# Antibody swaps against a TusA family sulfurtransferase

The target is a sulfurtransferase TusA family protein from an unclassified Mesorhizobium.

Target sequence (residues written without a prefix): MAGGTAVYDLKGLNCPLPVLKAKKRLARMQPGSRLWLETTDPLAVIDIPAFCSDAGHQLIETAAVSGGHRFLVERGGTI

Starting Fv (heavy chain H:, light chain L:, each numbered sequentially): VH: QVQLVQSGAEVKKPGASVKVSCRASGYSSASVYHSWVRQAPGQGLEWMGWIAPVVGIADYSQKLQGRVTMTTDTSTNTVYMELRTLQSDDTAVYYCARVQRRLLSFGKVKDRDVWGQGTTVTVSS VL: DVVMTQSPLSLPVTLGQPASISCRSSQSLLDGFGYNSLNWFQQGPGQSPRRLIYKASNRDSGVPDRFSGSGSGTDFTLKISRVEAEDVGVYYCMQDLGLTLTFGGGTKVEIK

Folding the sequences together gives this model.
């Protein structure tokens, strides 16, 4: 099953919690691995892309979901 | 060198449209969001809206909703702002800017804000 | 929308003396983790704006330490401890608590 990318449920959390939790989780992942972040905070549409840029992760995909957005993030290389 | 370079000055008649371009260098415009800010002669700064290409979302000030459209062209690393149905009180310098919200918990090193040089749009009959 | 009110509108200052600029918001800018979403920008004559202060009190990189920000909730202050000639220009506060951004009306700093 090629669609086994983990989903990190961040729904119901407000700024800055979604980004702080995403940061902690991604730091423990292997470079190149991927994670879905599911959010409801309207600020996530600004803060998640900004976090990815600052941290060197790649934002692969976004999609609207009920009440919010999901973001597919690829853990960047810590070189 | 990180910079934003905007298209040249425009003179328009009331009822026309203007589309200002803003080309990014030294970073990808697709990976961040940009704001547009205008400044009428002798007046303060007025935020117009922002665009975040990665999420496919733009949001505009309530005052300008319905008259403004922001777009990007990732192949040319360029951000656009189009203002329609121009009136004389739309005369202003229009800036594009990368001014992202700082989140203190992400660490210390963060890129500075980047502003275009401004584009003067004059609307006169 | 959050309304940002600055005072004074014009601030003539003597070189080497301190200057103080006030900004008041119509609602608290304090987020759920205790950070105030308040920024200060400087615009020199004929120039584009640049950010000086973010989150009420943090100087951006390259900003001289004579600039400091303070305040919380709805009341904020930008101070210049010793005004220099290059500090001439208009200063704006700006809130970025939510998705919409609001600037204050500006304070023009001039050398008298």
């Amino acid at each position: 099953m090629a669609g086994g990318t983990a989903v990190y449920d961040l729904k119901g959390l407000n700024c800055p919690l979604p980004v702080l939790k995403a940061k902690k989780r991604l730091a423990r992942m292997q470079p190149g691995s991927r994670l879905w972040l599911e959010t409801t905070d309207p600020l996530a549409v600004i803060d998640i892309p900004a976090f990815c840029s600052d941290a060197g992760h790649q934002l692969i995909e976004t999609a609207a979901v009920s009440g919010g957005h999901r973001f597919l993030v690829e853990r960047g290389g810590t070189i | 060198q990180v910079q934003l370079v905007q298209s040249g000055a425009e003179v328009k008649k009331p009822g026309a449209s203007v589309k200002v371009s803003c080309r990014a260098s030294g970073y990808s415009s697709a990976s961040v969001y940009h704001s547009w800010v205008r400044q009428a002669p002798g007046q303060g700064l007025e935020w117009m809206g922002w665009i975040a290409p990665v999420v496919g979302i733009a949001d505009y000030s309530q005052k300008l909703q319905g008259r403004v459209t922001m777009t990007t062209d990732t192949s040319t690393n360029t951000v656009y702002m189009e203002l329609r149905t121009l009136q004389s009180d739309d005369t202003a310098v229009y800036y594009c800017a990368r001014v992202q919200r700082r989140l203190l918990s992400f660490g210390k090193v963060k890129d500075r804000d980047v502003w275009g040089q401004g584009t003067t749009v004059t609307v006169s009959s | 929308d959050v309304v940002m009110t600055q005072s004074p509108l014009s601030l003539p200052v003597t070189l080497g003396q301190p200057a103080s600029i006030s900004c008041r918001s119509s609602q608290s800018l304090l987020d759920g983790f205790g950070y105030n979403s308040l920024n200060w920008f400087q615009q020199g004559p004929g120039q584009s704006p640049r950010r000086l202060i973010y989150k009420a009190s943090n100087r951006d990189s390259g900003v001289p330490d004579r600039f400091s920000g303070s305040g919380s909730g709805t009341d904020f202050t930008l101070k210049i401890s010793r005004v220099e000639a290059e500090d001439v220009g208009v200063y704006y506060c700006m809130q970025d608590l939510g998705l919409t951004l609001t600037f204050g009306g500006g304070t023009k700093v001039e050398i008298k």

Every structure and binding change here comes from a model's assessment of the interface, not from measurement.

## 1. L:S37→Y

What happens when L:S37→Y puts an aromatic ring into CDR-L1?

Predicted binding is stronger, and this candidate becomes the current lead. The starting antibody cannot be placed reliably on the target, so the serine's contacts are unknown. The tyrosine grazes C15 and P16, where a target loop meets a helix. Its longer reach may help settle the complex, though such light contact is only a partial explanation.

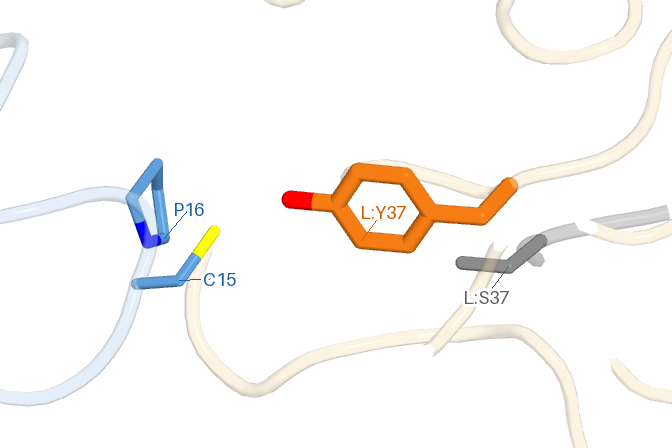
L:S37→Y beside C15 and P16, with the old side chain gray, the new one orange and target residues blue. These views use one predicted model apiece and draw its polar contacts as dashes; only those that persist from model to model count as bonds in the text.

## 2. H:L103→H

How does H:L103→H, in CDR-H3, compare with the current lead?

It brings a large predicted loss. The leucine nestles against C15, P16, V19 and D47, whereas the histidine candidate has no dependable docking position. A flat, polar ring probably suits this mostly nonpolar patch poorly, even with an aspartate nearby.

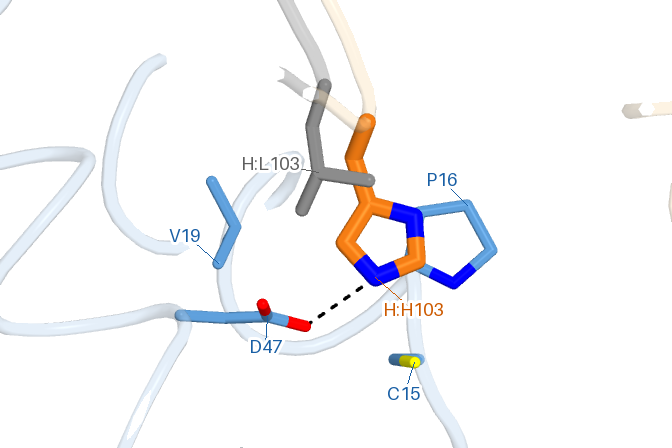
H:L103→H with target residues C15, P16, V19 and D47.

## 3. H:Y33→F and H:Q100→F

What do two phenylalanines do, H:Y33→F in CDR-H1 and H:Q100→F in CDR-H3?

The pair scores below the current lead. H:Y33 normally rests on I46 and H:Q100 on A50, both along one target helix, but the new arrangement is uncertain. One swap removes a hydroxyl and the other adds a bulky ring; either could be responsible.

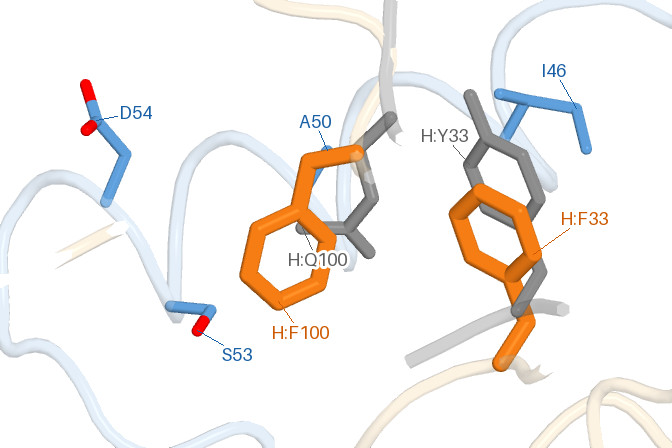
H:Y33→F and H:Q100→F near I46, A50, S53 and D54.

## 4. H:Y33→V and H:L104→W

What follows from shrinking one side chain with H:Y33→V while enlarging another with H:L104→W?

Predicted affinity decreases. In the current lead, H:Y33 covers I46 and H:L104 of CDR-H3 sits among V19, L20, K23 and F51. The candidate's placement is unreliable. Valine may fall short of I46, or tryptophan may crowd the space between the target's helices, but the effects cannot be separated.

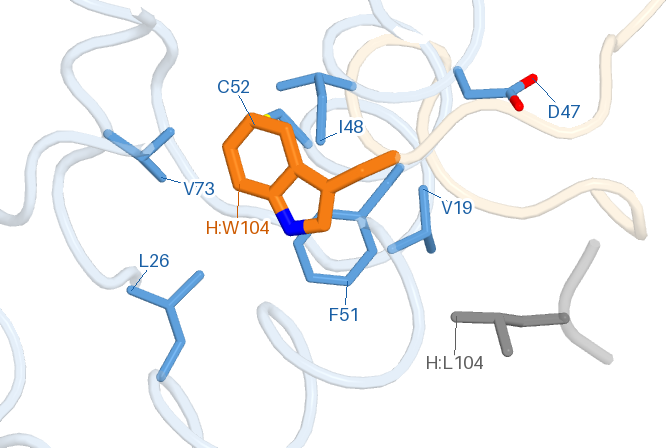
H:L104→W, laid onto the earlier design's pose, with target residues including V19, D47, I48 and F51.

## 5. H:L103→M and L:F33→N

How does the antibody fare with H:L103→M plus L:F33→N in CDR-L1?

Predicted binding is weaker. Methionine keeps the leucine's contacts with P16, V19 and D47 but loses C15. Asparagine keeps the phenylalanine's contact with P16 but loses L17. Both swaps thin the nonpolar cover around the start of this helix, which plausibly explains their joint cost.

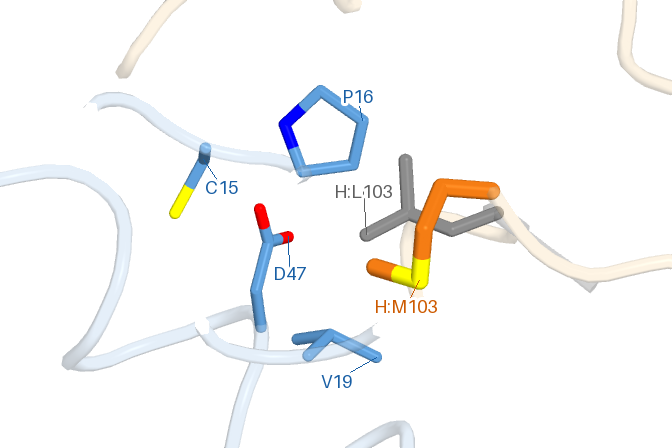
H:L103→M beside C15, P16, V19 and D47.

## 6. H:L104→M and L:G98→S

What is the effect of combining H:L104→M with L:G98→S in CDR-L3?

The combination is predicted to be very harmful. Beforehand, H:L104 lies against V19, L20, K23 and F51, and L:G98 just brushes L43. Afterward, the model cannot settle on a binding arrangement. Methionine trades branching for flexibility and serine adds a side chain, but this candidate alone cannot show which matters.

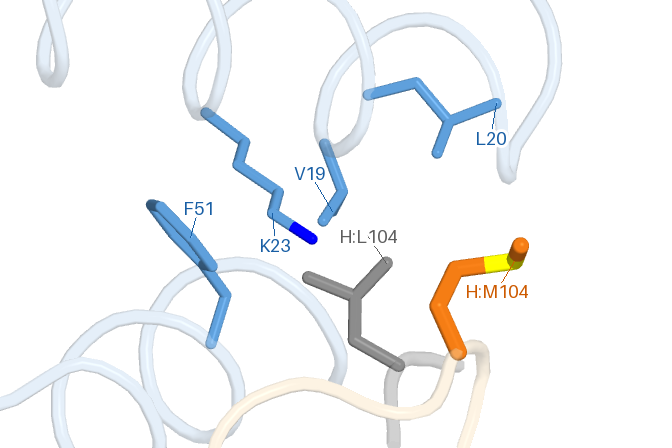
H:L104→M among V19, L20, K23 and F51.

## 7. L:G98→S

What does L:G98→S do by itself?

It scores far below the current lead. Although the glycine only skims L43, replacing it leaves the complex poorly defined. The loop may need glycine's backbone freedom, or there may be no room for a side chain. This swap is enough for a large predicted loss, so the effect of H:L104→M remains unknown.

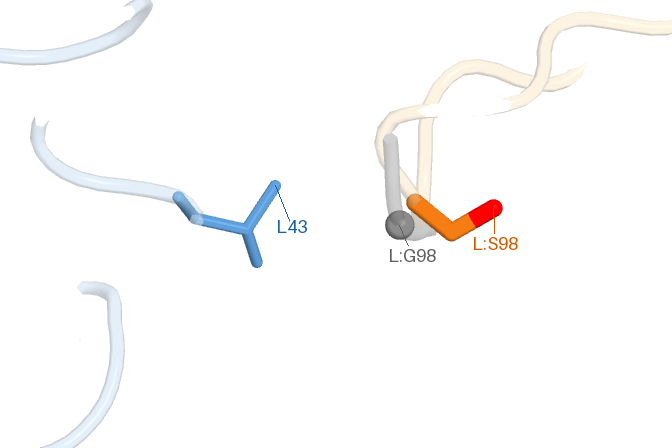
L:G98→S next to the target's L43.

## 8. H:Q100→N and L:L99→M

Where do two conservative swaps, H:Q100→N and L:L99→M in CDR-L3, leave the antibody?

Predicted affinity decreases sharply. H:Q100 ordinarily meets A50, while L:L99 leans on L43 and I46; the candidate yields no trustworthy structure. Asparagine's shorter reach or methionine's different shape could loosen the fit along this helix, and neither is tested alone.

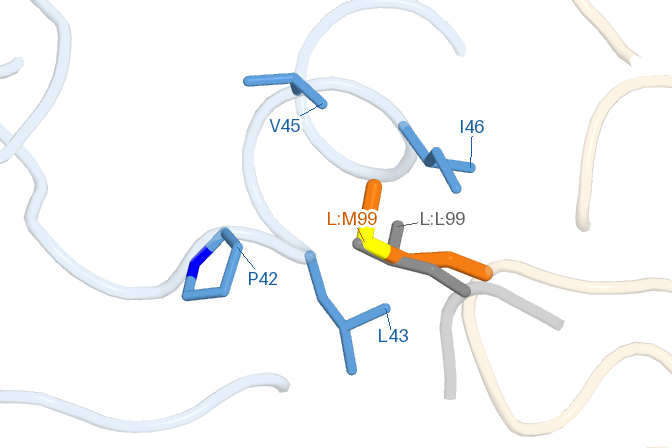
L:L99→M near P42, L43, V45 and I46.

## 9. H:V32→L

Does lengthening a CDR-H1 side chain with H:V32→L matter?

The swap is predicted to be harmless, with no clear gain, and is not kept. Valine grazes S53, and leucine grazes both S53 and P49. Elsewhere, the H:V54 backbone gains a hydrogen bond to T62. Position H:32 seems to lie at the rim, where an extra carbon buries little surface.

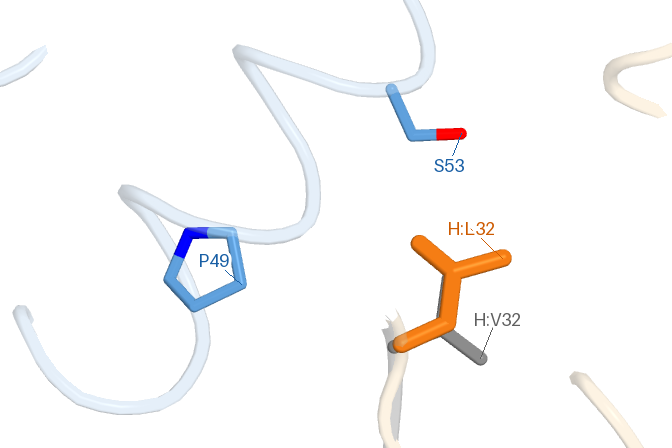
H:V32→L beside P49 and S53.

## 10. H:V54→N

How does H:V54→N, a polar swap in CDR-H2, perform?

The result is a predicted loss. Valine sits against L59 on a target strand, while asparagine makes only glancing contact with L59 and T62. Farther away, H:L103 loses C15, and H:F106 loses F51 and A55. A nonpolar side chain here may help seat the whole heavy chain.

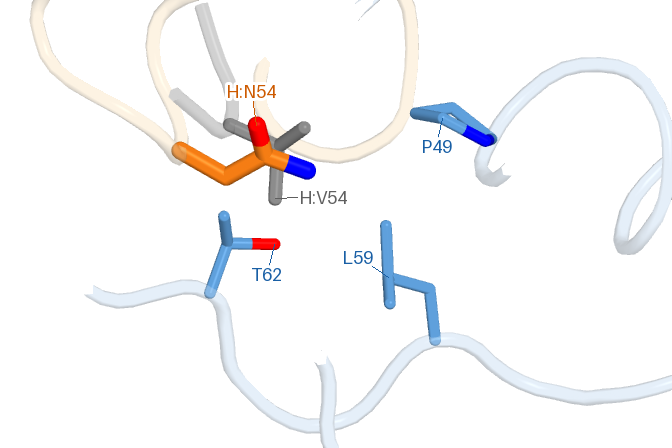
H:V54→N with P49, L59 and T62.

## 11. H:F106→N

What comes of exchanging a CDR-H3 ring for an amide with H:F106→N?

Predicted binding is much weaker. The phenylalanine spreads across F51, D54 and A55 at the end of a target helix, and without it the antibody's position is uncertain. A small, polar asparagine probably cannot replace that broad hydrophobic contact.

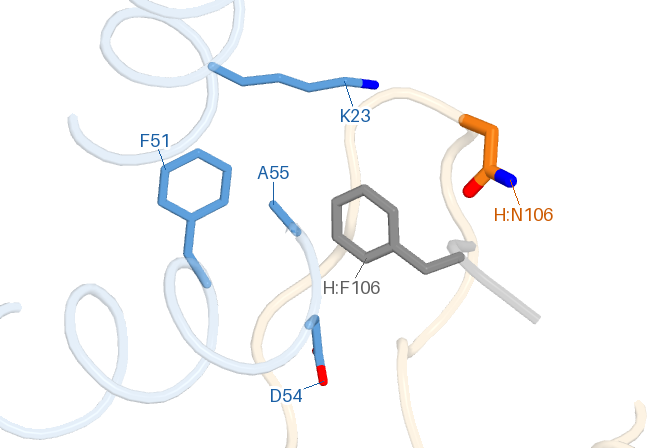
H:F106→N, laid onto the earlier design's pose, near K23, F51, D54 and A55.

## 12. H:V54→S and L:D31→I

What happens when H:V54→S accompanies L:D31→I in CDR-L1?

This candidate scores well below the current lead. H:V54 starts out against L59 and L:D31 at the edge of C15 and P16, but no credible complex emerges after the swaps. The result fits a preference for nonpolar character at H:54, though removing the light-chain charge could also contribute.

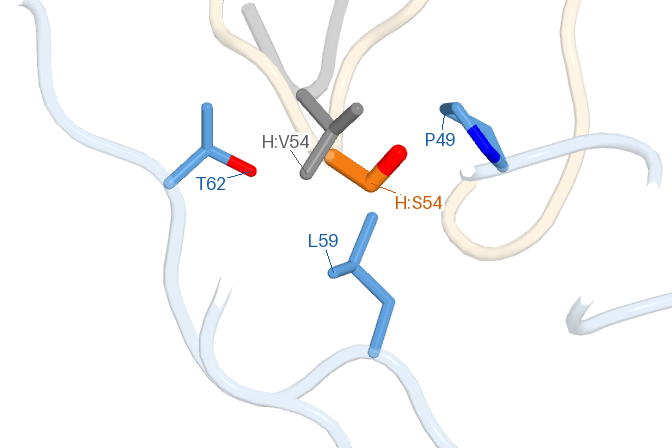
H:V54→S near P49, L59 and T62.

## 13. H:Q100→L

How does the current lead respond to H:Q100→L in CDR-H3?

The swap brings a large predicted gain and is carried forward. Leucine contacts A50 just as glutamine does, and H:I57 gains contact with V45. Alanine's methyl group cannot hydrogen bond with an amide, so a hydrocarbon is probably the better partner. The earlier phenylalanine and asparagine each came with a second swap, so they reveal little about size limits here.

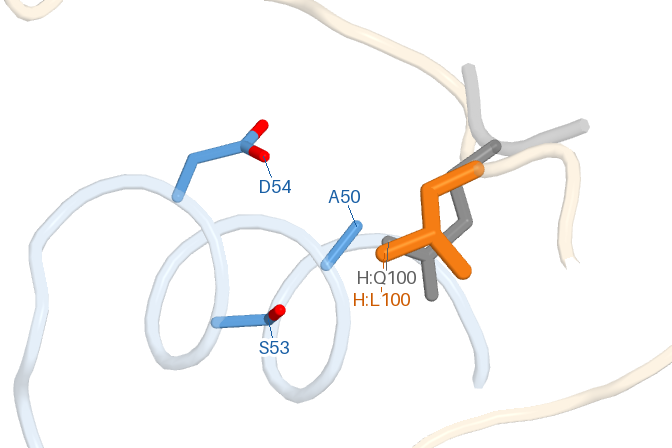
H:Q100→L beside A50, S53 and D54.

## 14. H:R101→K

Are arginine and lysine interchangeable in the CDR-H3 swap H:R101→K?

No: predicted affinity decreases greatly. Lysine retains the salt bridge to D47 and the contact with I46, but loses L43. H:L103 also parts from C15, L:F33 from L20 and L:L99 from I46, while H:V54 picks up E61. Charge alone is apparently insufficient; arginine's longer reach and flat tip may hold the surrounding interface in place.

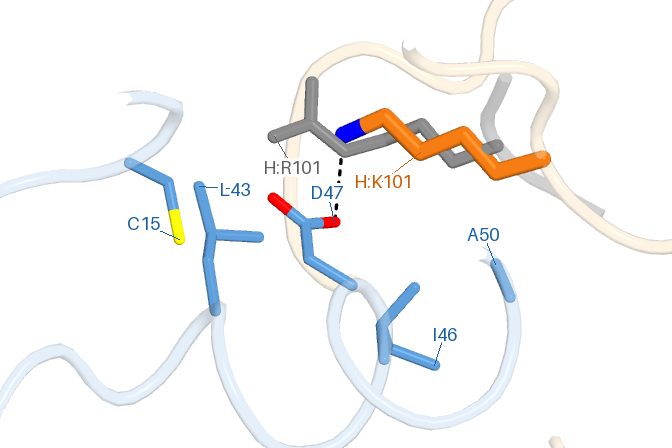
H:R101→K with C15, L43, I46, D47 and A50.

## 15. H:A52→T and H:I57→L

What do H:A52→T and H:I57→L do together in CDR-H2?

The pair is predicted to be helpful, and the candidate becomes the current lead. Where alanine only brushes V45, threonine presses against it and hydrogen bonds to its backbone. Leucine preserves isoleucine's contact with V45. H:V54 moves from L59 to V45, P49 and T62, while H:V55 loses V45 and L:F33 loses L20. The new hydrogen bond is an attractive explanation, but neither swap can take the credit alone.

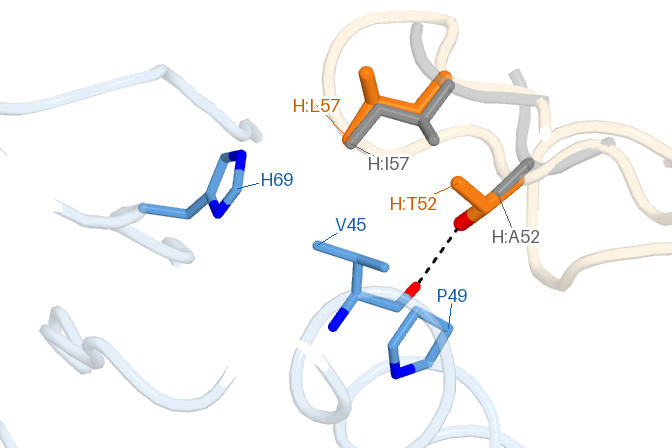
H:A52→T and H:I57→L around V45, P49 and H69.

## 16. H:V32→R

What does a long, charged side chain do in CDR-H1 with H:V32→R?

It is predicted to be very harmful. Valine lightly meets P49 and S53, whereas arginine lies against S53 and hydrogen bonds to it. H:Y33 gains A50 and H:F106 gains K23. However, H:V54 loses P49, and H:V55 loses A63 as its backbone hydrogen bond to T62 gives way to one from H:P53. This rim position tolerates leucine, but arginine may displace CDR-H2 at a cost its new contacts cannot repay.

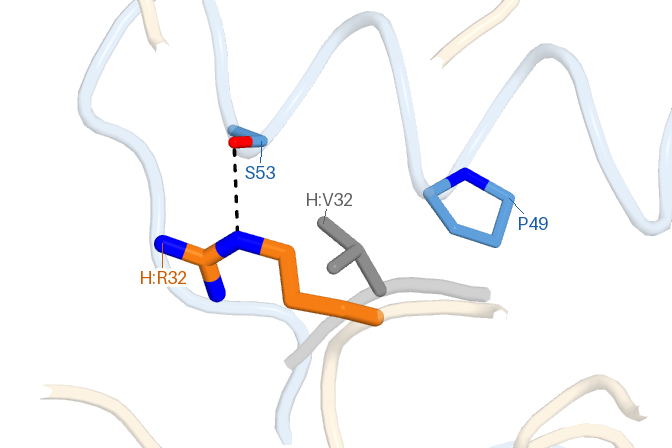
H:V32→R beside P49 and S53.

## What the predictions favor

The best design is candidate 15, which carries L:S37→Y, H:Q100→L, H:A52→T and H:I57→L. Its interface is modelled with confidence, and its predicted binding is far stronger than the starting antibody's.

Final sequence: VH: QVQLVQSGAEVKKPGASVKVSCRASGYSSASVYHSWVRQAPGQGLEWMGWITPVVGLADYSQKLQGRVTMTTDTSTNTVYMELRTLQSDDTAVYYCARVLRRLLSFGKVKDRDVWGQGTTVTVSS VL: DVVMTQSPLSLPVTLGQPASISCRSSQSLLDGFGYNYLNWFQQGPGQSPRRLIYKASNRDSGVPDRFSGSGSGTDFTLKISRVEAEDVGVYYCMQDLGLTLTFGGGTKVEIK

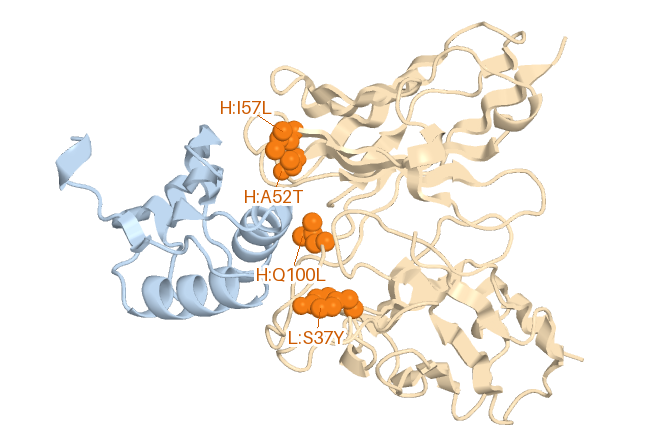
The whole final complex, with the target pale blue, the binder pale orange and side chains that differ from the start as orange spheres.

The predictions favor hydrophobic cover over two target helices, centered on CDR-H3: leucines at H:100 against A50, H:103 against C15, P16 and V19, and H:104 against V19 and F51, plus an aromatic H:F106 over F51 and A55. H:R101 pairs with D47, and lysine is a poor substitute. H:R102 pairs with D54, although neither it nor the nearby, potentially repulsive H:D111 is varied.

Around this center, L:F33, L:Y35 and L:Y37 supply rings for C15, P16 and L17, while L:L99, H:Y33 and H:W50 cover I46. In CDR-H2, the favored arrangement has H:T52 hydrogen bonded to the V45 backbone, H:L57 beside V45, a nonpolar H:V54 bridging helix and strands, and the H:V55 backbone bonded to T62.

The predictions argue against histidine at H:103, asparagine at H:54 or H:106, serine in place of L:G98, and arginine at H:32. An added hydrogen bond or a preserved charge appears to count for little when the neighboring nonpolar fit suffers.